# Designing an antibody Fv against arsenate reductase

Target, arsenate reductase (residues unprefixed): MSPMEIWINPACSKCRGALSLLDAEAAEYTVRRYLEDQPTEDEIRDVLDRLGLEPWDITRTQEAVAKELGVREWGREAKDREQWVAALASHPKLIQRPIITADDGSAVVARTDEAVRDALGRRPSA

Starting Fv (heavy chain H:, light chain L:, each numbered sequentially): VH: QITLKESGPTLVKPTQTLTLTCTFSGFSDPISVMDFSWIRQPPGKALEWLASIDSFNFKAYNPSLKSRLTVTKDTSKNQVVLTMTNMDPVDTATYYCARIFDDSFDYWGQGTLVTVSS VL: DIQMTQSPSSLSTSVGDRVTITCRASQDIKDLLAWYQQKPGKAPKLLIYDASSLQSGVASRFSGSGSGTDFTFTISSLQPEDVATYFCQQDYDTPWTFGQGTKLEIK

Predicted starting complex, target first:
């Protein structure tokens, strides 16, 4: 068990919108300020598994640090996953946000009201 | 209530170094967790991005000007500082500091006109 | 560097008219495009981010659309206070670059 968790960058309007909607719906949730409380590689692997996504799917390649690392030129095959995971852990600015881990243990990248409401509707199996 | 204000000289001679300071106030979060840019606009011309500094102190520079630019953040003074060496009359422009939010510039200072002339 | 080409360079139209400004990127920038309004002697003001998201406090007559390389900015019904120069800006890759601008005037 645990309430929903949401990974937040407070300087992101999508994050503020998600929090506002969760509050309006009286949802119980915890906040992770992931730029201050940086995720480990294992936490990133766990979130990717819950999302059903690959690390390159949640990498903000527009960040200047992404250009410095050359991530747009990296391979996107299974053998390349760990390079991307290491980059996300070392440079959490690269992580797309917000991410909600829902009550059923799945996750969504919740950049729209629809995605936030989808996460709210996800209930654990009885 | 959120305010960015550029300060520094308004007249600079060719070859001199320009130092501009952007002072921040009214923010609910400290500037240490924020991202900022310097942008200039020559009279009658398009905006040109100069430099940025992020919440992890990572600095990025426009490649065409990189050798002349330095950006730093002084969180104890709520300031971001731009230094530009070897000024030339073509560098005459209004210089802005701006906050980066959602990859865009959502708060801008009023700007300061810097004229480079003998 | 990603070049941003705006069209038209200037536009003169009447209060109440629909205004459309286009911006083309020299490469695919996904939806990472912003629109700004700049009045004479003033700093730019952010209107639209992520191609179509309206900035807080911005009037609903302003909108944006597009993705990839072709983007459109629309004022649904021009108001006198909308006289300004409008710029697009890509935030896909550094150096972040701006369009040359579209000067909008009232007939």
């Amino acid at each position: 068990m645990s309430p929903m968790e949401i990974w937040i960058n407070p300087a992101c309007s999508k994050c503020r919108g998600a929090l506002s909607l969760l509050d309006a719906e009286a949802a119980e949730y915890t906040v992770r300020r992931y730029l201050e409380d940086q995720p480990t590689e294992d936490e990133i692997r766990d979130v990717l598994d819950r999302l059903g996504l690959e690390p390159w799917d949640i990498t903000r390649t527009q960040e200047a640090v992404a250009k410095e690392l050359g991530v747009r030129e990296w391979g996107r095959e299974a053998k390349d996953r760990e390079q991307w995971v290491a980059a996300l852990a070392s440079h959490p600015k690269l992580i797309q946000r917000p991410i909600i881990t829902a009550d059923d243990g799945s996750a969504v990248v919740a950049r729209t009201d629809e995605a936030v409401r989808d996460a709210l509707g996800r209930r654990p199996s009885a | 209530q959120i305010t960015l204000k550029e300060s520094g000289p308004t007249l600079v001679k060719p070859t001199q170094t320009l130092t501009l300071t952007c002072t921040f106030s009214g923010f609910s979060d400290p500037i240490s967790v924020m991202d900022f840019s310097w942008i200039r606009q020559p009279p009658g011309k398009a905006l040109e991005w100069l430099a940025s500094i992020d919440s992890f102190n990572f600095k990025a520079y426009n490649p065409s000007l990189k050798s002349r630019l330095t950006v730093t953040k002084d969180t104890s003074k709520n300031q971001v500082v731009l230094t530009m060496t070897n000024m030339d009359p073509v560098d005459t422009a209004t210089y802005y500091c701006a906050r980066i939010f959602d990859d865009s510039f959502d708060y801008w200072g009023q700007g300061t006109l810097v004229t480079v002339s003998s | 560097d990603i070049q941003m080409t705006q069209s038209p360079s200037s536009l003169s139209t009447s209060v109440g008219d629909r205004v459309t400004i286009t911006c083309r990127a020299s490469q695919d920038i996904k939806d990472l495009l912003a629109w700004y309004q700049q009045k004479p002697g003033k700093a730019p003001k952010l209107l639209i981010y992520d191609a179509s998201s309206l900035q807080s406090g911005v009037a609903s007559r302003f909108s944006g659309s597009g993705s990839g390389t072709d983007f459109t900015f629309t004022i649904s019904s021009l108001q006198p206070e909308d006289v300004a120069t409008y710029f697009c800006q890509q935030d896909y890759d550094t150096p972040w670059t701006f369009g040359q601008g579209t000067k909008l005037e009232i007939k």

Every structure and outcome here comes from computation rather than measurement.

## Step 1: H:A60S and L:D93T

Q: Is the Fv predicted to bind worse after H:A60S and L:D93T?

A: Yes, far worse, so the starting design remains our template. Beforehand, L:D93 forms salt bridges with K67 and R72, while H:A60 only grazes A64. The variant cannot be placed reliably. Losing an acid between two basic residues is the likelier cause, though neither substitution is tested alone.

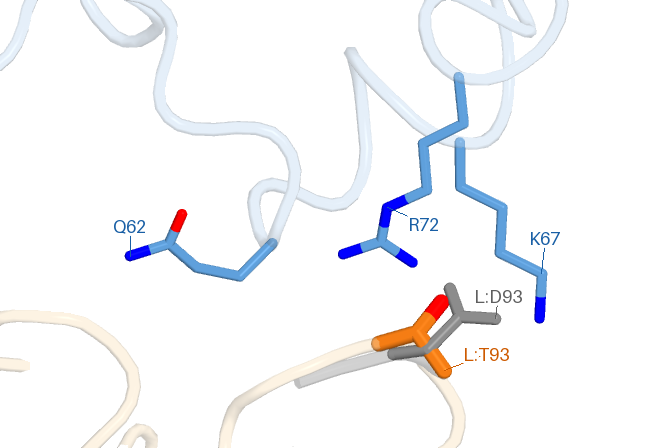
L:D93T near Q62, K67 and R72, with the old side chain gray, the new one orange and target residues blue. These views use one predicted model apiece and draw its polar contacts as dashes; some don't hold up in repeat predictions, and the text doesn't count them.

## Step 2: L:S53D

Q: Does L:S53D improve predicted binding, or is it a liability?

A: It improves predicted binding and enters the template. In CDR-L2, serine's hydrogen bond to K14 becomes a salt bridge. Aspartate offers the lysine an opposite charge, which probably explains the gain.

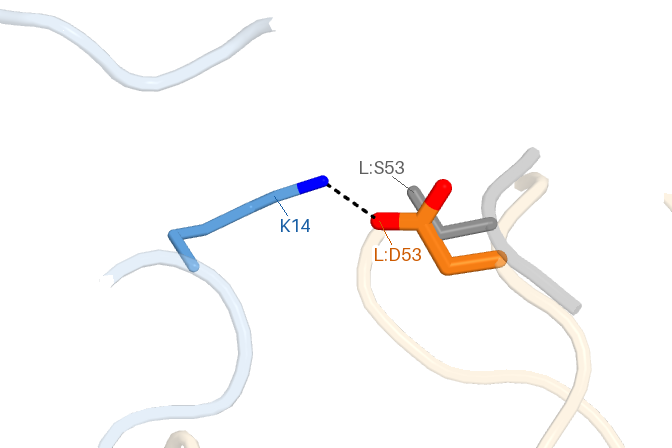
L:S53D beside K14.

## Step 3: H:S55R and L:T94Q

Q: Do H:S55R and L:T94Q hurt modelled binding?

A: Yes, they hurt it, and the template stands. The Fv sits differently: H:S55 brushes K93, whereas H:R55 hydrogen-bonds to the backbone of the target's D57. L:T94 rests against A64 and bonds to K67 through its own backbone, but L:Q94 finds no lasting partner. Either substitution could drive the shift.

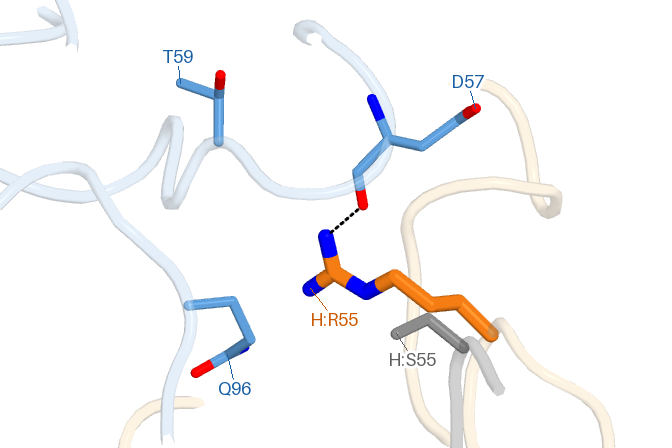
H:S55R near D57, T59 and Q96, with the old binder laid onto the new pose.

## Step 4: H:F58M and H:F101V

Q: Should we expect a worse binder after H:F58M and H:F101V?

A: Yes, a much worse one, so the pair is dropped. In the template, H:F58 lies against A64, V65 and E68, and H:F101 against A11 and R16. Without these rings, no dependable pose emerges. Flexible methionine and small valine may cover those surfaces less well, but this step cannot separate their effects.

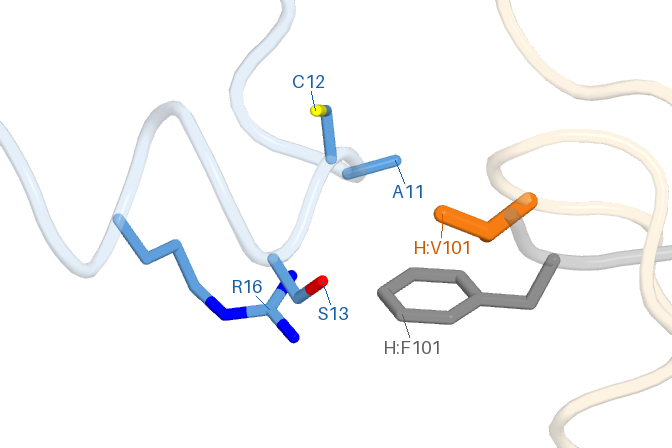
H:F101V with A11, C12, S13 and R16.

## Step 5: H:P30S and H:F101V

Q: Are H:P30S and H:F101V an improvement or a liability?

A: They improve predicted binding, and both are carried forward. Neither residue at H:30 holds a steady contact, and H:V101 keeps A11 while giving up R16. Elsewhere, H:V33 meets L35 and H:D103 settles against Q62, although H:D35 nears the like-charged E63 and L:Y49 loses its hydrogen bond to S13.

Removing a rigid proline and a bulky ring may let the loops reseat. Since valine is tolerated here, suspicion for step 4 shifts toward H:F58M.

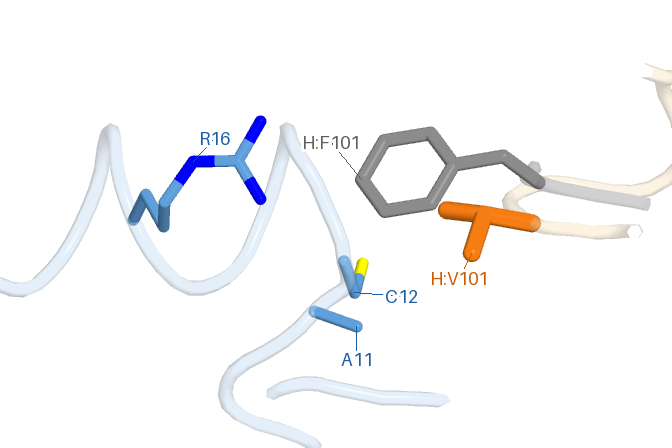
H:F101V beside A11, C12 and R16.

## Step 6: L:D53L and L:Y92R

Q: Is predicted binding worse than the template's after L:D53L and L:Y92R?

A: Yes, far worse, and neither is kept. No convincing complex forms in the model. Leucine cannot reproduce the salt bridge from L:D53 to K14. L:Y92 leans on R72 and makes a backbone hydrogen bond to it, so arginine there would face another positive charge. Both effects may contribute.

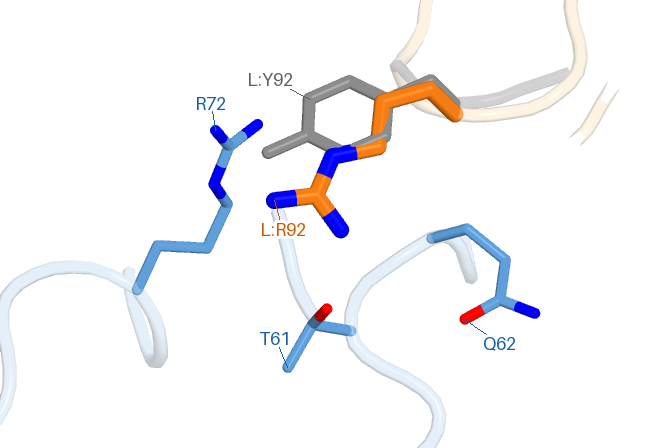
L:Y92R near T61, Q62 and R72.

## Step 7: H:D54E and L:D53E

Q: Is the Fv expected to bind worse with H:D54E and L:D53E?

A: Yes, by a wide margin, so both aspartates stay. H:D54 sits against K93 and L:D53 pairs with K14, but the glutamate version has no trustworthy pose. Charge is unchanged, which suggests that at least one site cannot accommodate an extra methylene.

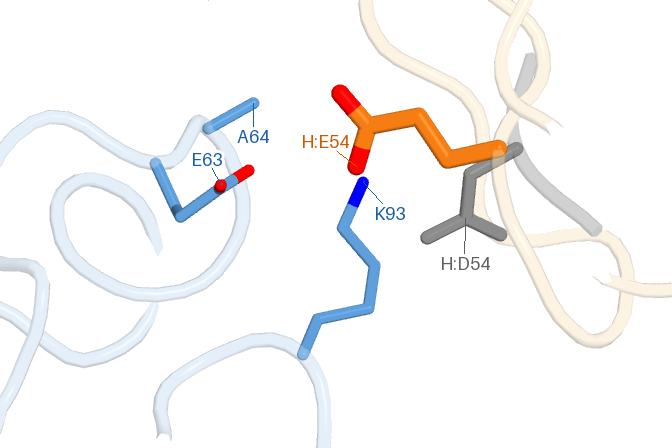
H:D54E with E63, A64 and K93.

## Step 8: H:D103S and L:T94Q

Q: Do H:D103S and L:T94Q improve binding, or are they a liability?

A: They are a predicted liability, and the template stands. H:D103 forms a salt bridge with R60 and a hydrogen bond with Q62, while serine hardly reaches either. H:D102 also loses its contacts with C12 and the S13 backbone, and L:D93 its packing against K67. L:Q94 preserves threonine's contacts with A64 and K67, so the missing acid seems the likelier cause.

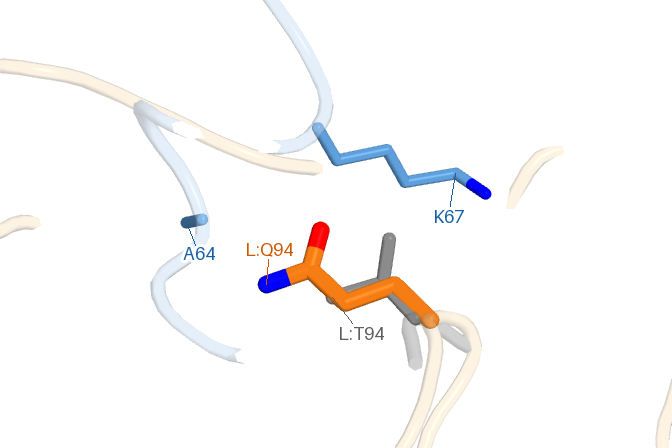
L:T94Q beside A64 and K67.

## Step 9: H:D102G and H:D103I

Q: Do H:D102G and H:D103I hurt computed binding?

A: Yes, severely, and both are discarded. In the template's CDR-H3, H:D102 nestles against C12 and S13, hydrogen-bonds to the side chain and backbone of S13, and pairs with R97. H:D103 engages R60 and Q62. Glycine and isoleucine offer no polar side chain to this network, plausibly why the variant cannot be placed with confidence.

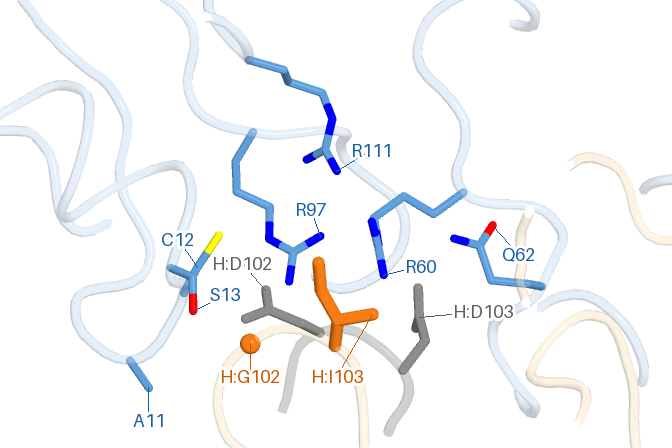
H:D102G and H:D103I near C12, S13, R60, Q62 and R97, with the variant laid onto the earlier pose.

## Step 10: H:D102N and L:Y92H

Q: Is the modelled Fv a worse binder after H:D102N and L:Y92H?

A: Yes, it is predicted to bind worse, so we keep the template. Asparagine retains both hydrogen bonds to S13 but loses the R97 salt bridge and the packing against C12 and S13. Histidine retains the backbone bond to R72 without tyrosine's packing, and H:V33 leaves L35. Preserving hydrogen bonds alone appears insufficient.

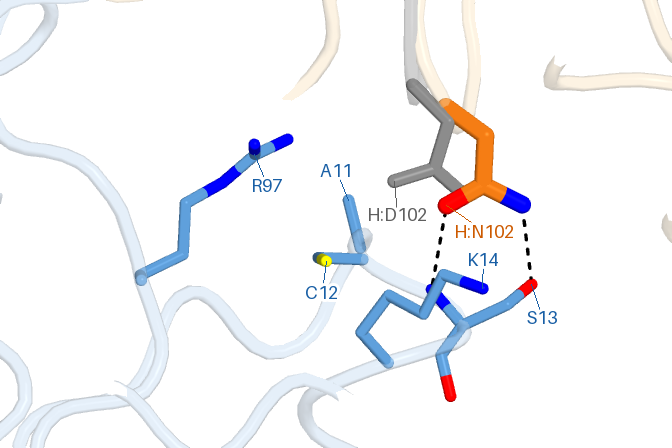
H:D102N with C12, S13 and R97.

## Step 11: H:V33L

Q: Does H:V33L improve predicted binding, or is it a liability?

A: Neither; it is about neutral, and valine stays. This CDR-H1 position trades contact with L35 for contact with E36, apparently an even exchange between similar aliphatic side chains.

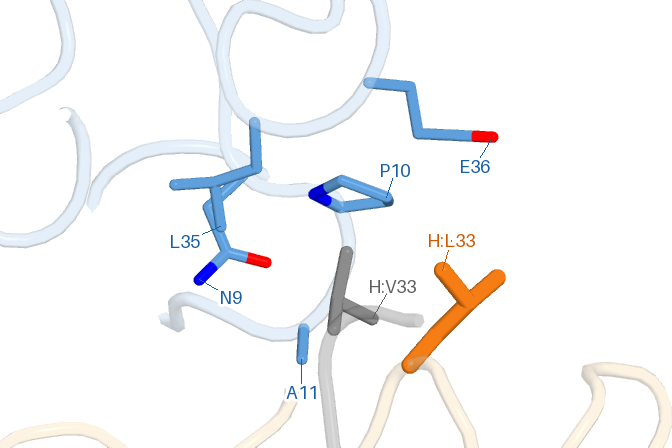
H:V33L near P10, L35 and E36.

## Step 12: L:K30R and L:D91N

Q: Do L:K30R and L:D91N hurt predicted binding?

A: No, they help, and both join the template. The contacts do not explain why. L:K30 has no regular partner, and its replacement approaches the like-charged R72. Position L:91 only skims Q62, with or without its charge. Neither substitution can take the credit alone.

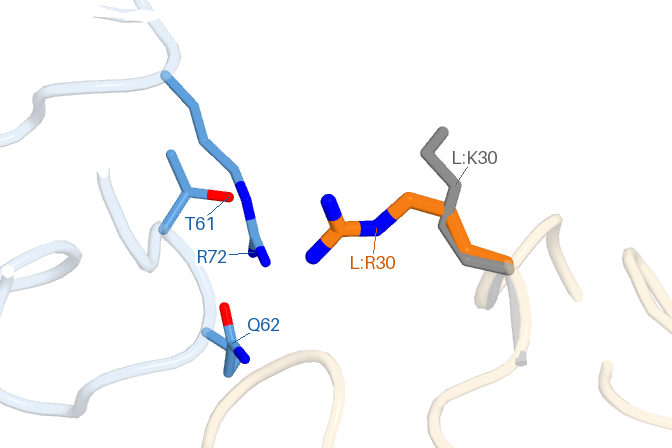
L:K30R with T61, Q62 and R72.

## Step 13: H:V33Y and H:F58Y

Q: Should we expect weaker binding after H:V33Y and H:F58Y?

A: Yes, the prediction is worse, and the template stands. H:V33 now rests on E36, whereas tyrosine spreads across P10, R33, L35 and E36, hydrogen-bonding to R33 and E36. H:Y58 keeps phenylalanine's contacts with A64, V65 and E68. These richer contacts do not explain the loss, though burying polar hydroxyls may carry a cost.

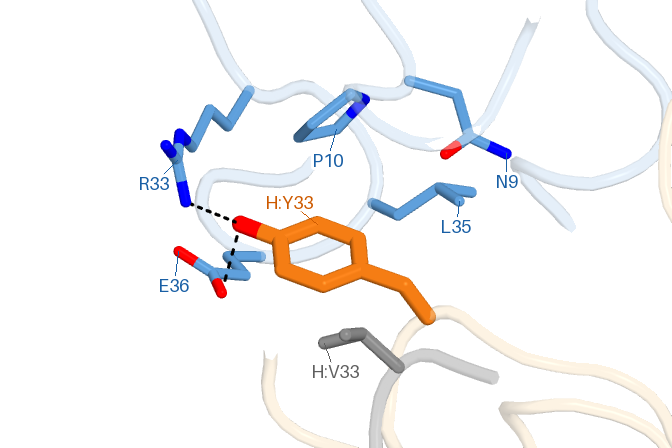
H:V33Y among P10, R33, L35 and E36.

## Step 14: H:F58Y and H:V101F

Q: Are H:F58Y and H:V101F an improvement or a liability?

A: They are a liability in the model, and neither is kept. H:Y58 adds a hydrogen bond to E68, and H:F101 extends beyond A11 and C12 to S13 and R16. Meanwhile H:V33 loses E36, H:F56 loses Q38, and H:D35 moves away from E63. The restored ring may prop neighbouring loops off the target, but H:F58Y, shared with step 13, could also be responsible.

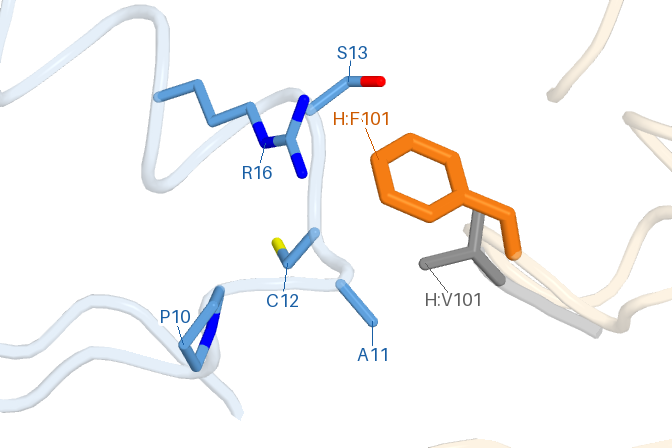
H:V101F beside A11, C12, S13 and R16.

## Step 15: H:D102F and L:Y92W

Q: Do H:D102F and L:Y92W hurt modelled binding?

A: Yes, greatly, so the template is unchanged. The variant finds no reliable pose. Phenylalanine cannot replace the hydrogen bonds from H:D102 to S13 or its salt bridge with R97, and tryptophan may fit against R72 less well than tyrosine. Their shares of the loss are unknown.

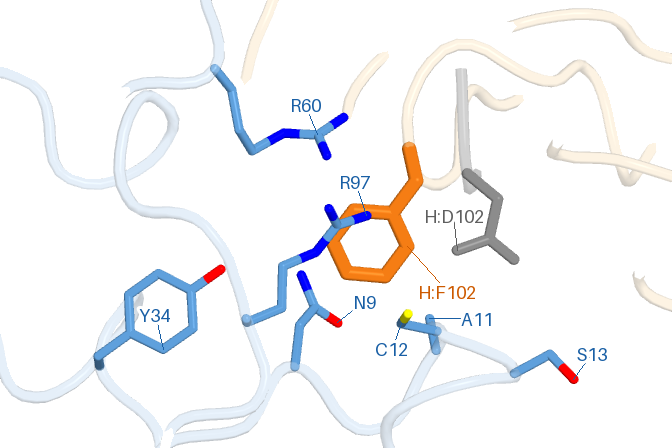
H:D102F near C12, S13, R60 and R97.

## Step 16: H:S55F and L:N91Q

Q: Is the Fv predicted to bind worse after H:S55F and L:N91Q?

A: Yes, far worse, and both are dropped. H:S55 grazes K93, while phenylalanine finds no consistent partner. Position L:91 still only brushes Q62. Elsewhere, H:S30 gains P10 and L:Y49 gains S13, as L:L32 leaves Q62 and L:R30 leaves R72. The added bulk may unsettle the fit, but these modest changes hardly explain so large a loss.

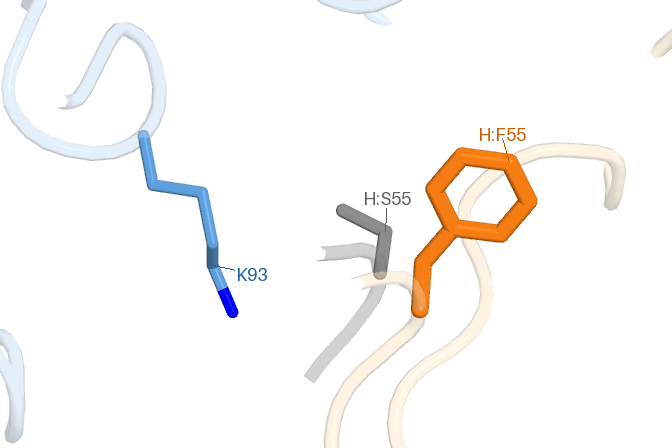
H:S55F beside K93.

## The resulting design

The best design is the template from step 12, carrying H:P30S, H:F101V, L:K30R, L:S53D and L:D91N. It is predicted to bind far better than the start, with a confidently modelled interface.

Final Fv: VH: QITLKESGPTLVKPTQTLTLTCTFSGFSDSISVMDFSWIRQPPGKALEWLASIDSFNFKAYNPSLKSRLTVTKDTSKNQVVLTMTNMDPVDTATYYCARIVDDSFDYWGQGTLVTVSS VL: DIQMTQSPSSLSTSVGDRVTITCRASQDIRDLLAWYQQKPGKAPKLLIYDASDLQSGVASRFSGSGSGTDFTFTISSLQPEDVATYFCQQNYDTPWTFGQGTKLEIK

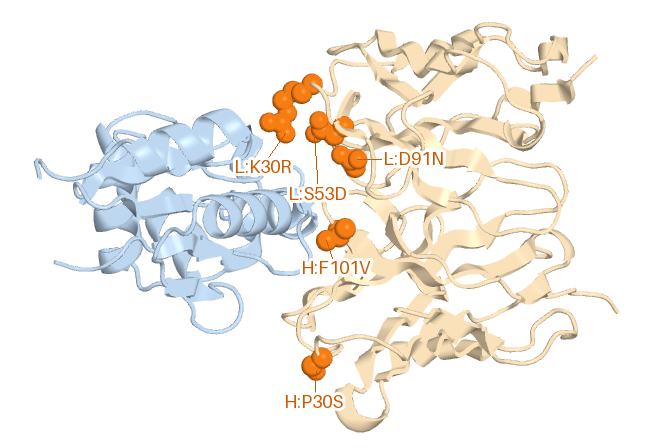
The final complex, with the target pale blue, the binder pale orange and side chains that differ from the start as orange spheres.

## What this target wants

The predictions favor aspartates facing the target's basic residues: H:D102 at R97 and S13, H:D103 at R60 and Q62, L:D93 at K67 and R72, and L:D53 at K14. Only the last is isolated by a single substitution. Further salt bridges, untested here, join H:D29 to R33, H:D35 to K93 and L:D50 to R111.

Around these charges, the favored design places aromatic rings: H:F58 on A64, V65 and E68, H:F56 on L35, Q38, P92 and K93, and L:Y92 on R72. Compact residues fill in, with H:V101 at A11 and C12, L:T94 at A64 and K67, and valine or leucine at H:33.

Although the evidence comes from paired substitutions, the predictions argue against removing salt-bridging acids, lengthening H:D54 and L:D53 together, replacing H:F58 or L:Y92, or enlarging H:S55. They favor matched charge and a close fit over bulk that merely adds contacts.